The target is a bacterial cupin type-2 domain-containing protein.

Target sequence: MIINPEEVPIQNSTNYPDEFKSIVAGRFRQRLGNFAGLTNFGVNLVKLTPGSASALRHWHSSQDEFIYIVEGELTLITDAGEEILTPGMAAGFPKNEANGHHLVNRSTQDAVYLEVGDRSNNDTAYYPDEDLIAKPSDDGKSTIFTRKDGTSYD

Starting nanobody, numbered sequentially along the chain rather than by an antibody scheme: QVQLQESGGGLVQAGGSLRLSCTTSGLTSELLNVSWFRQAPGEEREFVGAIIVVTGNTDYADSVKGRFTISRDNAKNTFYLQMNSLKTEDTAVYYCAAVVLSRGPPFRVSAYWGQGTQVTVSS

Co-folded model of the target and the binder:
């Protein structure tokens, strides 16, 4: 199926607990994979406005992640430090590698990247900088956020 | 440590205006953006608008676009939300938030929130 980006809804929402929502306030996501009916992995085209992050810094137990910079300039932050990525550069994050990562737009212009992540019913997301863990719901259709001691954010 | 304080909330009739203020202090790290959120009873916080600190550019939720304006007073480290043509659906607690990048290592992006200020729009 050919995807015309103009037909794909833009989402600016997040399921993060309220205290973390501002981190991704300037993230605008088009779910290209879902629009085309893909189910084994997500493919999203993401715009980050200046001062915005792609996510809380995180890593996955069971999900491989891949990103590709389309436009602008983004800072990749990992456990090893920071690296500026420009168009044509890419990064991959293997599952079960405890290397927290995310992108931050520290430039003065919007940036665009492609993100790809596989889908697993048993994936846990870990957040090195926050008292936060994300796990799948029992039916696998949603994400449950808790503190690291297991208590709920609600 | 970063602290934010909102002020300027209150009771206003529909069609009226209010200006909210967010005063920032303790900024020892890079301030990336300042945003406004609101929360009506029984609802999740929703995005209202943001100002990108380095460019001064602003962005707004569709529900408030054209009615609300965010600005900054550089001399006072104060950010404003000018709310015009208020509707009863704008009734909420309004929060300002700052997204900050700390100097590393480790480099850390964090959010800081104010206590909130109540805006009530009567019909």

Every structure and binding outcome described here was computed, and none was measured.

The first candidate put glycine in place of Ser35, in the nanobody's CDR1, and was expected to be a weaker binder than the starting sequence, which remained the parent. The serine had only grazed the target's Ser22, and the variant could not be placed reliably on the target. So faint a contact explains little, although glycine's extra flexibility may have loosened the base of the loop.

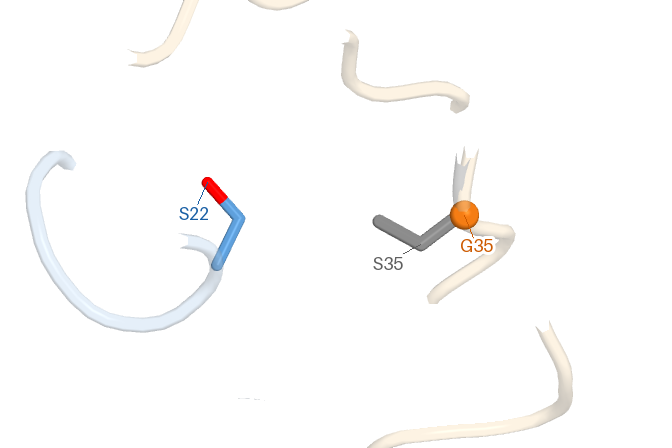
Glycine in place of Ser35 near target Ser22, with the old side chain gray, the new one orange and target residues blue. Here and below, any dashes link polar atoms that lie close in one sampled model; the text goes by what most predictions agree on, which may be fewer bonds.

Next came serine in place of Val109, in CDR3. This candidate was expected to be a much weaker binder and was dropped. Valine had rested against His102, on a strand of the target, while the serine variant had no dependable bound position. A small polar side chain probably could not supply the nonpolar surface that valine offered the histidine ring.

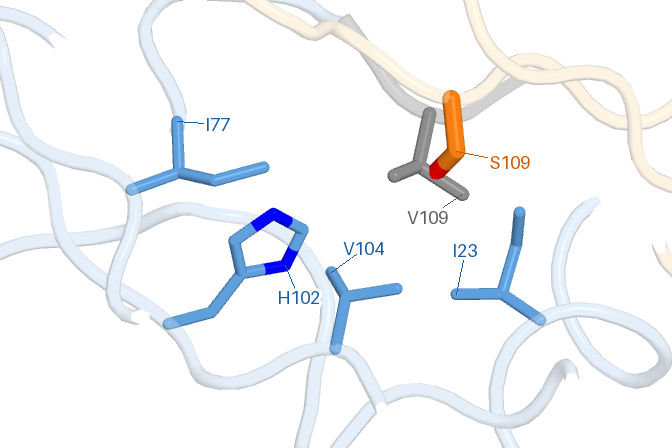
Serine in place of Val109, overlaid on the parent's pose, with target Ile23, Ile77, His102 and Val104.

Lysine in place of Asn33 in CDR1, together with phenylalanine in place of Val54 in CDR2, gave a candidate expected to bind far more weakly. In the parent sequence, Asn33 hydrogen-bonded to the backbone of target Gly51, and Val54 leaned on Thr108 in another target loop. The variant's binding geometry was uncertain. Both new side chains are larger and might have crowded these loops, but their effects could not be separated, and neither was kept.

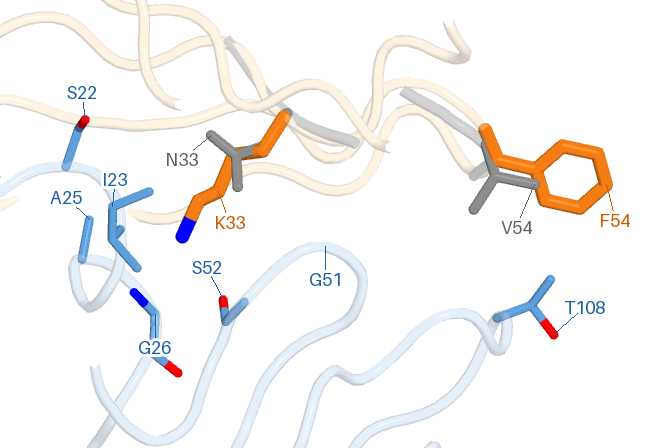
Lysine in place of Asn33 and phenylalanine in place of Val54, overlaid on the parent's pose, with target residues including Gly51 and Thr108.

With asparagine in place of Leu101, in CDR3, the nanobody was expected to be a much weaker binder. Leucine had lain against the target's Arg106, and no trustworthy arrangement emerged with asparagine. Arginine has a stretch of hydrocarbon behind its charged tip, which a short amide may cover poorly. The parent sequence stood.

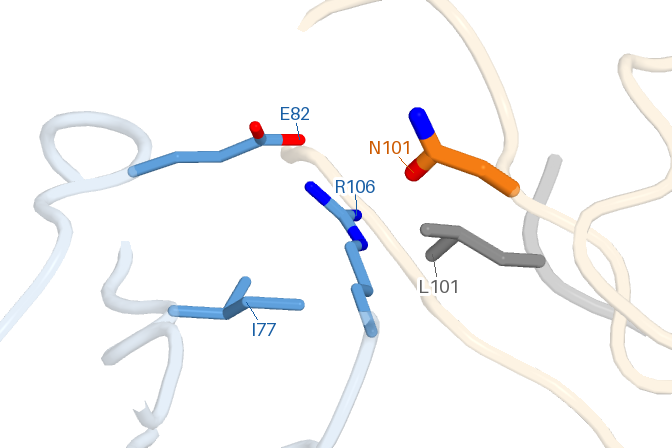
Asparagine in place of Leu101, with target Ile77, Glu82 and Arg106.

Another candidate carried histidine in place of both Asn33 in CDR1 and Val99 in CDR3. Its expected binding was far weaker, and it was discarded. Asn33 had supplied the hydrogen bond to target Gly51, and Val99 had sat against Ser22 and Ile23 in a target helix. The variant could not be positioned with confidence. Rigid, polar rings may have suited these spots badly, though the pair did not show which mattered more.

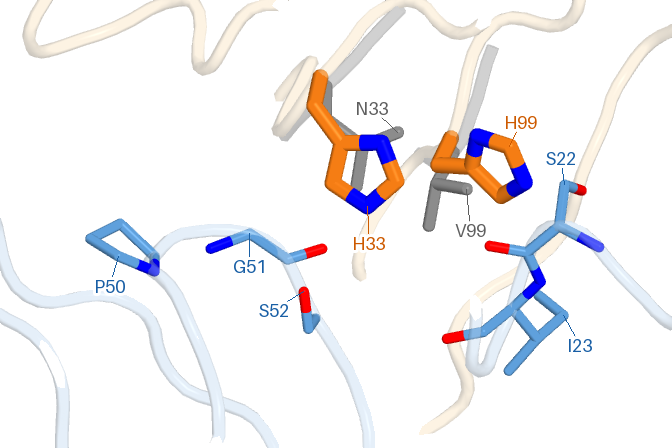
Histidines in place of Asn33 and Val99, overlaid on the parent's pose, with target residues including Ser22, Ile23 and Gly51.

Phenylalanine in place of Val109 was expected to make a much weaker binder, so valine stayed. Where valine had met target His102, the ring yielded no reliable model of the complex. Taken with the serine result, this suggested that the CDR3 position needed the right size as well as nonpolar character.

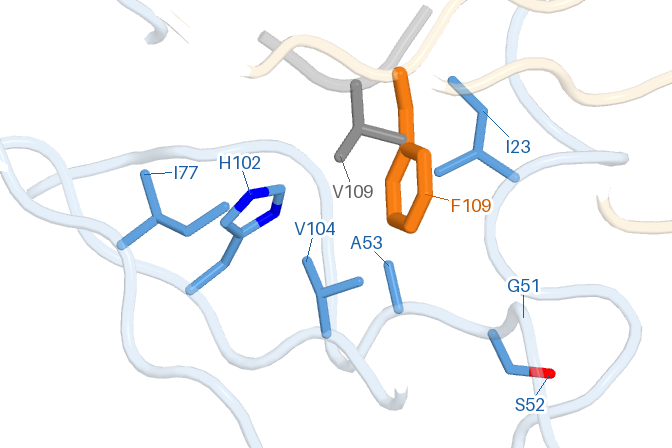
Phenylalanine in place of Val109, with target residues including Ile23, His102 and Val104.

The next candidate combined valine in place of Ile52 in CDR2 with alanine in place of Leu101 in CDR3. It was expected to be a weaker binder and was not carried forward. Ile52 had touched the target's Pro50, and Leu101 its Arg106, but the variant's placement was unclear. Each replacement trimmed away nonpolar surface, so either could have been responsible.

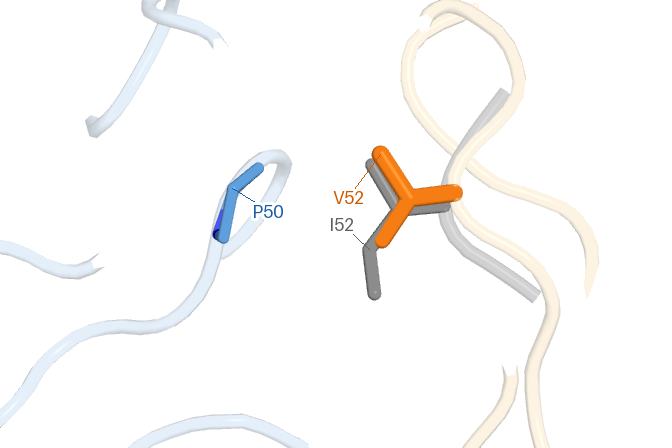
Valine in place of Ile52, beside target Pro50.

Two neighbors in CDR3 then changed together, with asparagine in place of Val109 and valine in place of Ser110. A far weaker binder was expected, and the parent sequence was retained. Val109 had been in contact with target His102, whereas Ser110 only brushed Ile23. No dependable complex was obtained. A polar residue at 109 was a plausible cause, given the earlier serine, but the replacement at 110 was never tested alone.

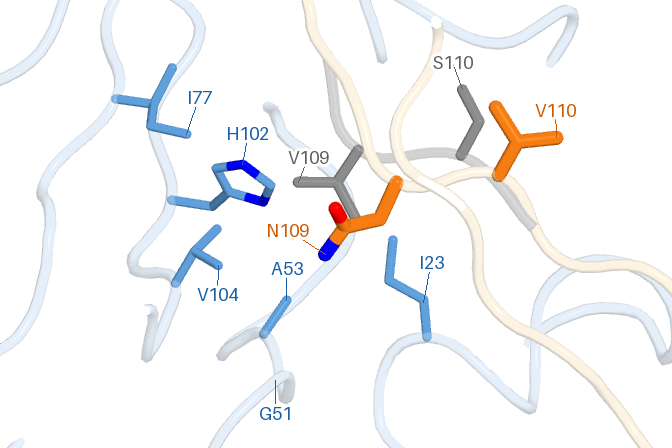
Asparagine in place of Val109 and valine in place of Ser110, with target residues including Ile23, His102 and Val104.

In CDR1, phenylalanine in place of Leu32 produced a candidate expected to be a much weaker binder, and it was set aside. Leucine had nestled against target Gly51, and the variant's position on the target was left in doubt. Because glycine has no side chain, its neighbors come right up to the backbone, where a broad, rigid ring may have been hard to accommodate.

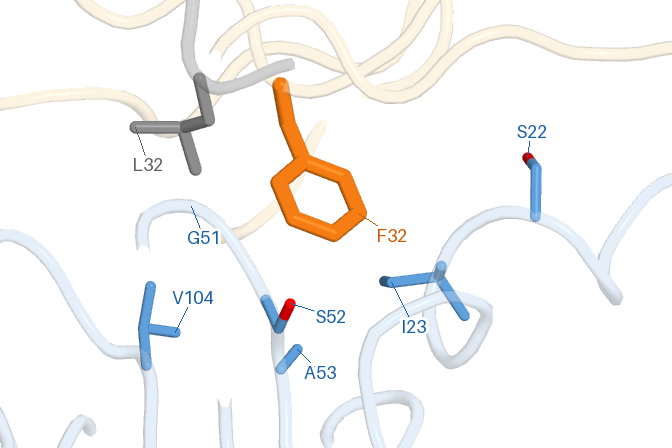
Phenylalanine in place of Leu32, with target residues including Gly51, Ser52 and Ala53.

Leucine in place of Val99 and tyrosine in place of Leu101, both in CDR3, came next. This candidate was expected to be a stronger binder and became the parent sequence. Leu99 stayed against target Ile23 but lost valine's contact with Ser22, and the nanobody's Ala111 no longer touched Ile23. Tyr101 kept the contact with target Arg106, reached Ile77 and formed a hydrogen bond to Glu82. Tyrosine seems well matched to this mixed patch, with a ring for the nonpolar surfaces and a hydroxyl for the carboxylate. Still, this candidate alone could not divide the credit between its replacements.

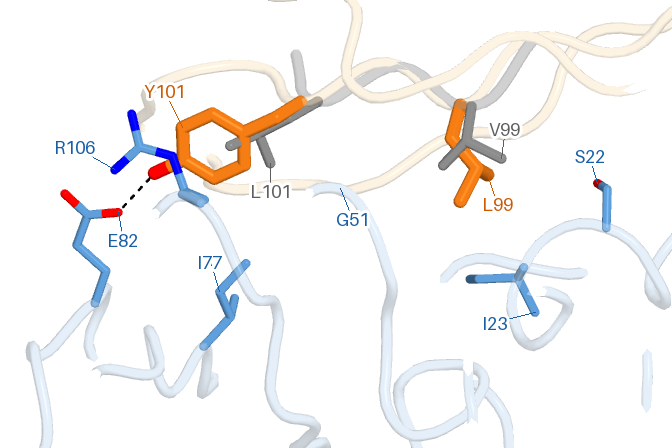
Leucine in place of Val99 and tyrosine in place of Leu101, with target Ser22, Ile23, Ile77, Glu82 and Arg106.

On that new parent, phenylalanine in place of Tyr101 was expected to give a much weaker binder. Tyrosine had touched target Ile77 and Arg106 while bonding to Glu82, and the phenylalanine variant could not be located reliably on the target. The two residues differ only by a hydroxyl, which suggested that the hydrogen bond to Glu82 was an important part of tyrosine's contribution. Tyr101 was kept.

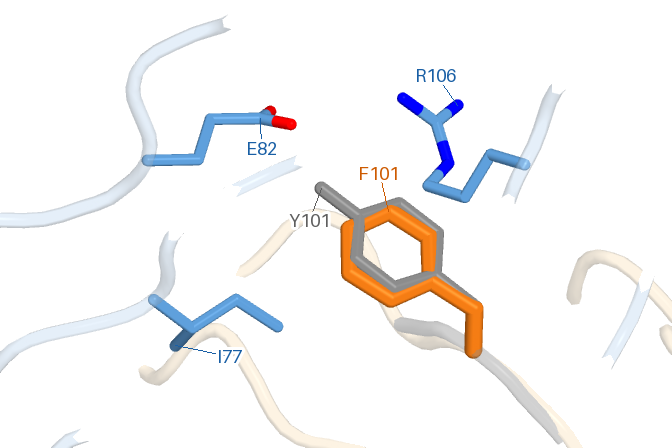
Phenylalanine in place of Tyr101, with target Ile77, Glu82 and Arg106.

Farther along CDR3, tyrosine in place of Phe107 made a candidate expected to be a much stronger binder, and it took over as the parent sequence. The ring lay against target Gly81 and Glu82 both before and after, with no new hydrogen bond of its own. Elsewhere, the nanobody's Leu99 gained contact with target Ser22, while its Arg103 lost a salt bridge to Glu82. Its Arg108 gave up close packing with target Asp129 and came up against the like-charged Arg57. These mixed shifts did not explain so large a predicted gain, although a more polar ring may be more comfortable beside a glutamate.

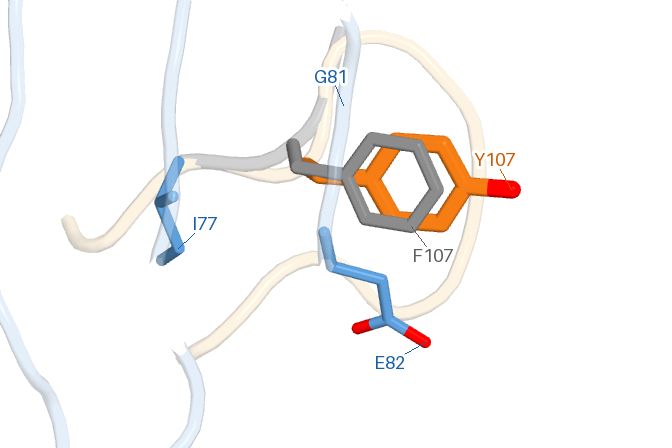
Tyrosine in place of Phe107, with target Ile77, Gly81 and Glu82.

The following candidate had serine in place of Leu32 in CDR1 and arginine in place of Val109 in CDR3. Expected to bind far more weakly, it went no further. In the parent, Leu32 met target Gly51, and Val109 was tucked among Ile23, His102 and Val104. The variant lacked a credible bound arrangement. A long, charged side chain would probably fit that largely nonpolar site poorly, but the loss of leucine may also have counted.

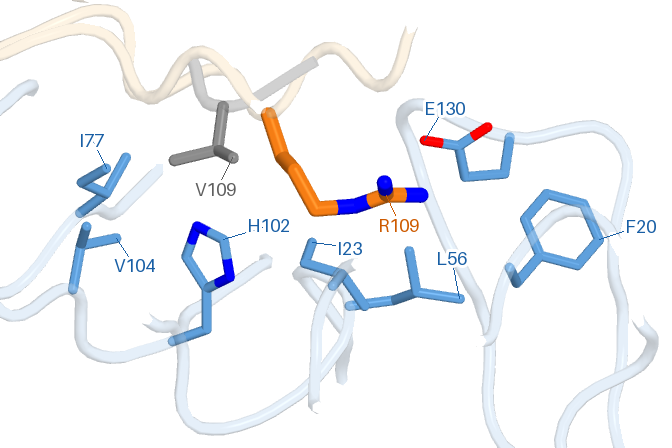
Arginine in place of Val109, overlaid on the parent's pose, with target residues including Ile23, His102 and Val104.

For leucine in place of Thr55, in CDR2, the expectation was a weaker binder, and threonine was retained. Leucine preserved threonine's contact with target Thr108 and also reached Pro50, but the nanobody's neighboring Val54 lost its own contact with Thr108. The larger side chain may have gained its reach by nudging the loop out of a better fit.

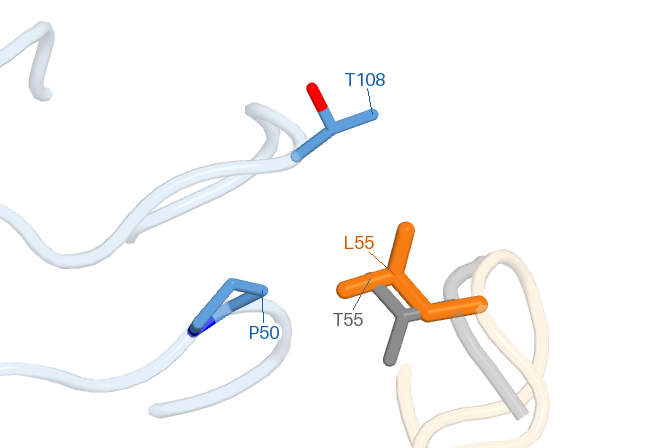
Leucine in place of Thr55, with target Pro50 and Thr108.

Leucine in place of Tyr101 restored the starting residue at that CDR3 position. The result was expected to be a much weaker binder than the parent, which stayed unchanged. Leucine still touched target Arg106, but the Ile77 contact and the hydrogen bond to Glu82 were gone, and the nanobody's Leu99 slipped away from Ser22. This single replacement showed that tyrosine mattered in its own right, probably because it offered both reach and a well-placed hydroxyl.

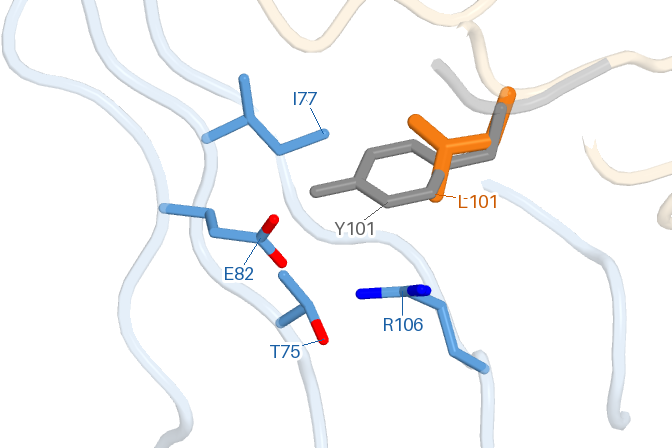
Leucine in place of Tyr101, with target Thr75, Ile77, Glu82 and Arg106.

A candidate with glutamate in place of Leu99, in CDR3, was expected to be a far weaker binder and was rejected. Leucine had rested on Ser22 and Ile23 of the target helix, while the glutamate variant could not be modelled in a dependable position. Pressing a carboxylate against isoleucine would strip away its water with little in return, which may account for the difference.

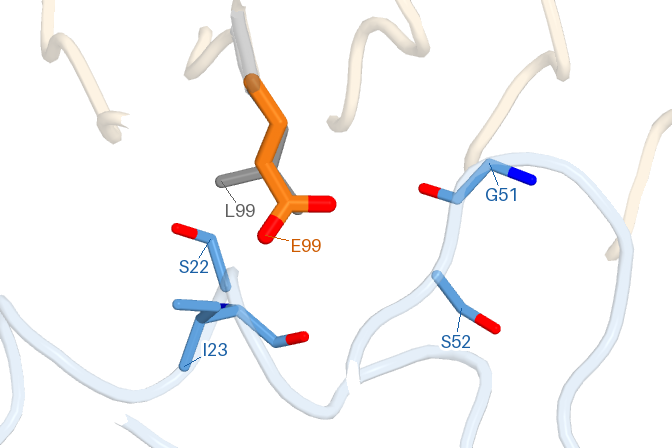
Glutamate in place of Leu99, overlaid on the parent's pose, with target Ser22, Ile23, Gly51 and Ser52.

Histidine in place of Asn33, in CDR1, was then tried by itself. Expected binding was much weaker, so asparagine stayed. Histidine maintained the hydrogen bond to the backbone of target Gly51 and added another to the backbone of Ser22, while the nanobody's Leu99 lost touch with Ser22. The contacts did not readily explain so large a drop. Perhaps the ring disturbed the surrounding fit more than its extra bond could repay.

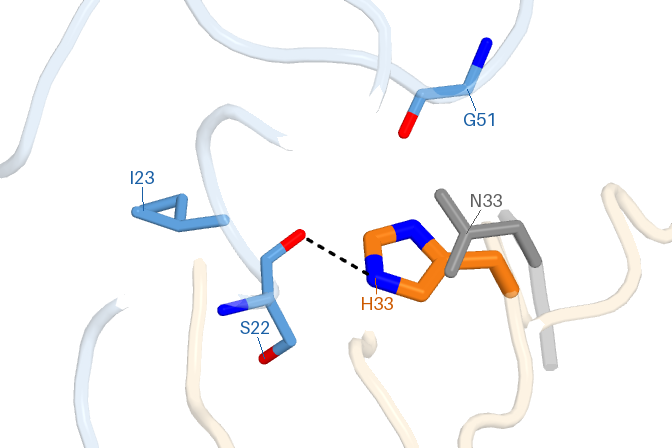
Histidine in place of Asn33, with target Ser22, Ile23 and Gly51.

The best design overall carried leucine in place of Val99, tyrosine in place of Leu101 and tyrosine in place of Phe107, all in CDR3. It was expected to be a much stronger binder than the starting nanobody, though its interface was predicted with only moderate confidence.

Final sequence: QVQLQESGGGLVQAGGSLRLSCTTSGLTSELLNVSWFRQAPGEEREFVGAIIVVTGNTDYADSVKGRFTISRDNAKNTFYLQMNSLKTEDTAVYYCAALVYSRGPPYRVSAYWGQGTQVTVSS

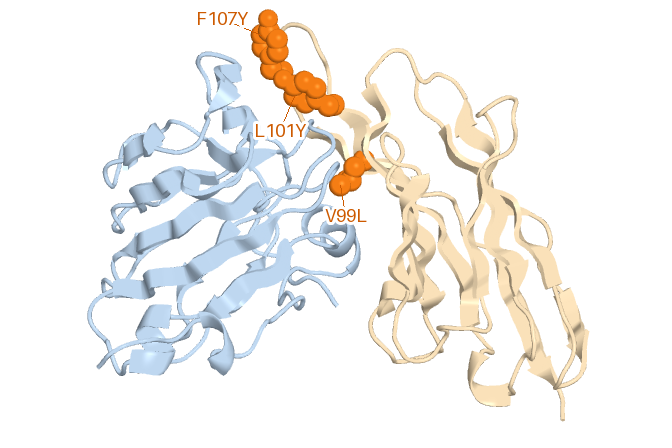
The whole final complex, with the target pale blue, the nanobody pale orange and the side chains that differ from the start as orange spheres.

Against this target, the predictions favor a CDR3 with tyrosines at 101 and 107. Tyr101 spans the target's Ile77 and Arg106 and hydrogen-bonds to Glu82, a role that neither leucine nor phenylalanine filled as well. Tyr107 lies over target Gly81 and Glu82, though the reason for its advantage is unclear. The same loop does best with aliphatic side chains of moderate size, namely leucine at 99 against target Ser22 and Ile23, and valine at 109 among Ile23, His102 and Val104.

In the other loops, the predictions favor keeping Leu32 and Asn33 against target Gly51, and Ile52, Val54 and Thr55 against Pro50 and Thr108, although Ile52 and Val54 were changed only in pairs. The modelled interface also includes a salt bridge from the nanobody's Glu30 to target Arg106, and framework contacts from Phe37, Glu44, Arg45 and Trp113 along the target helix from Asp18 to Ser22, none of which was varied. The predictions argue against polar or charged residues at nanobody positions 99 and 109, bulky rings at 32, 33 and 109, glycine at 35 and leucine at 55. They also caution that a new contact or hydrogen bond need not help when a neighboring residue loses its fit.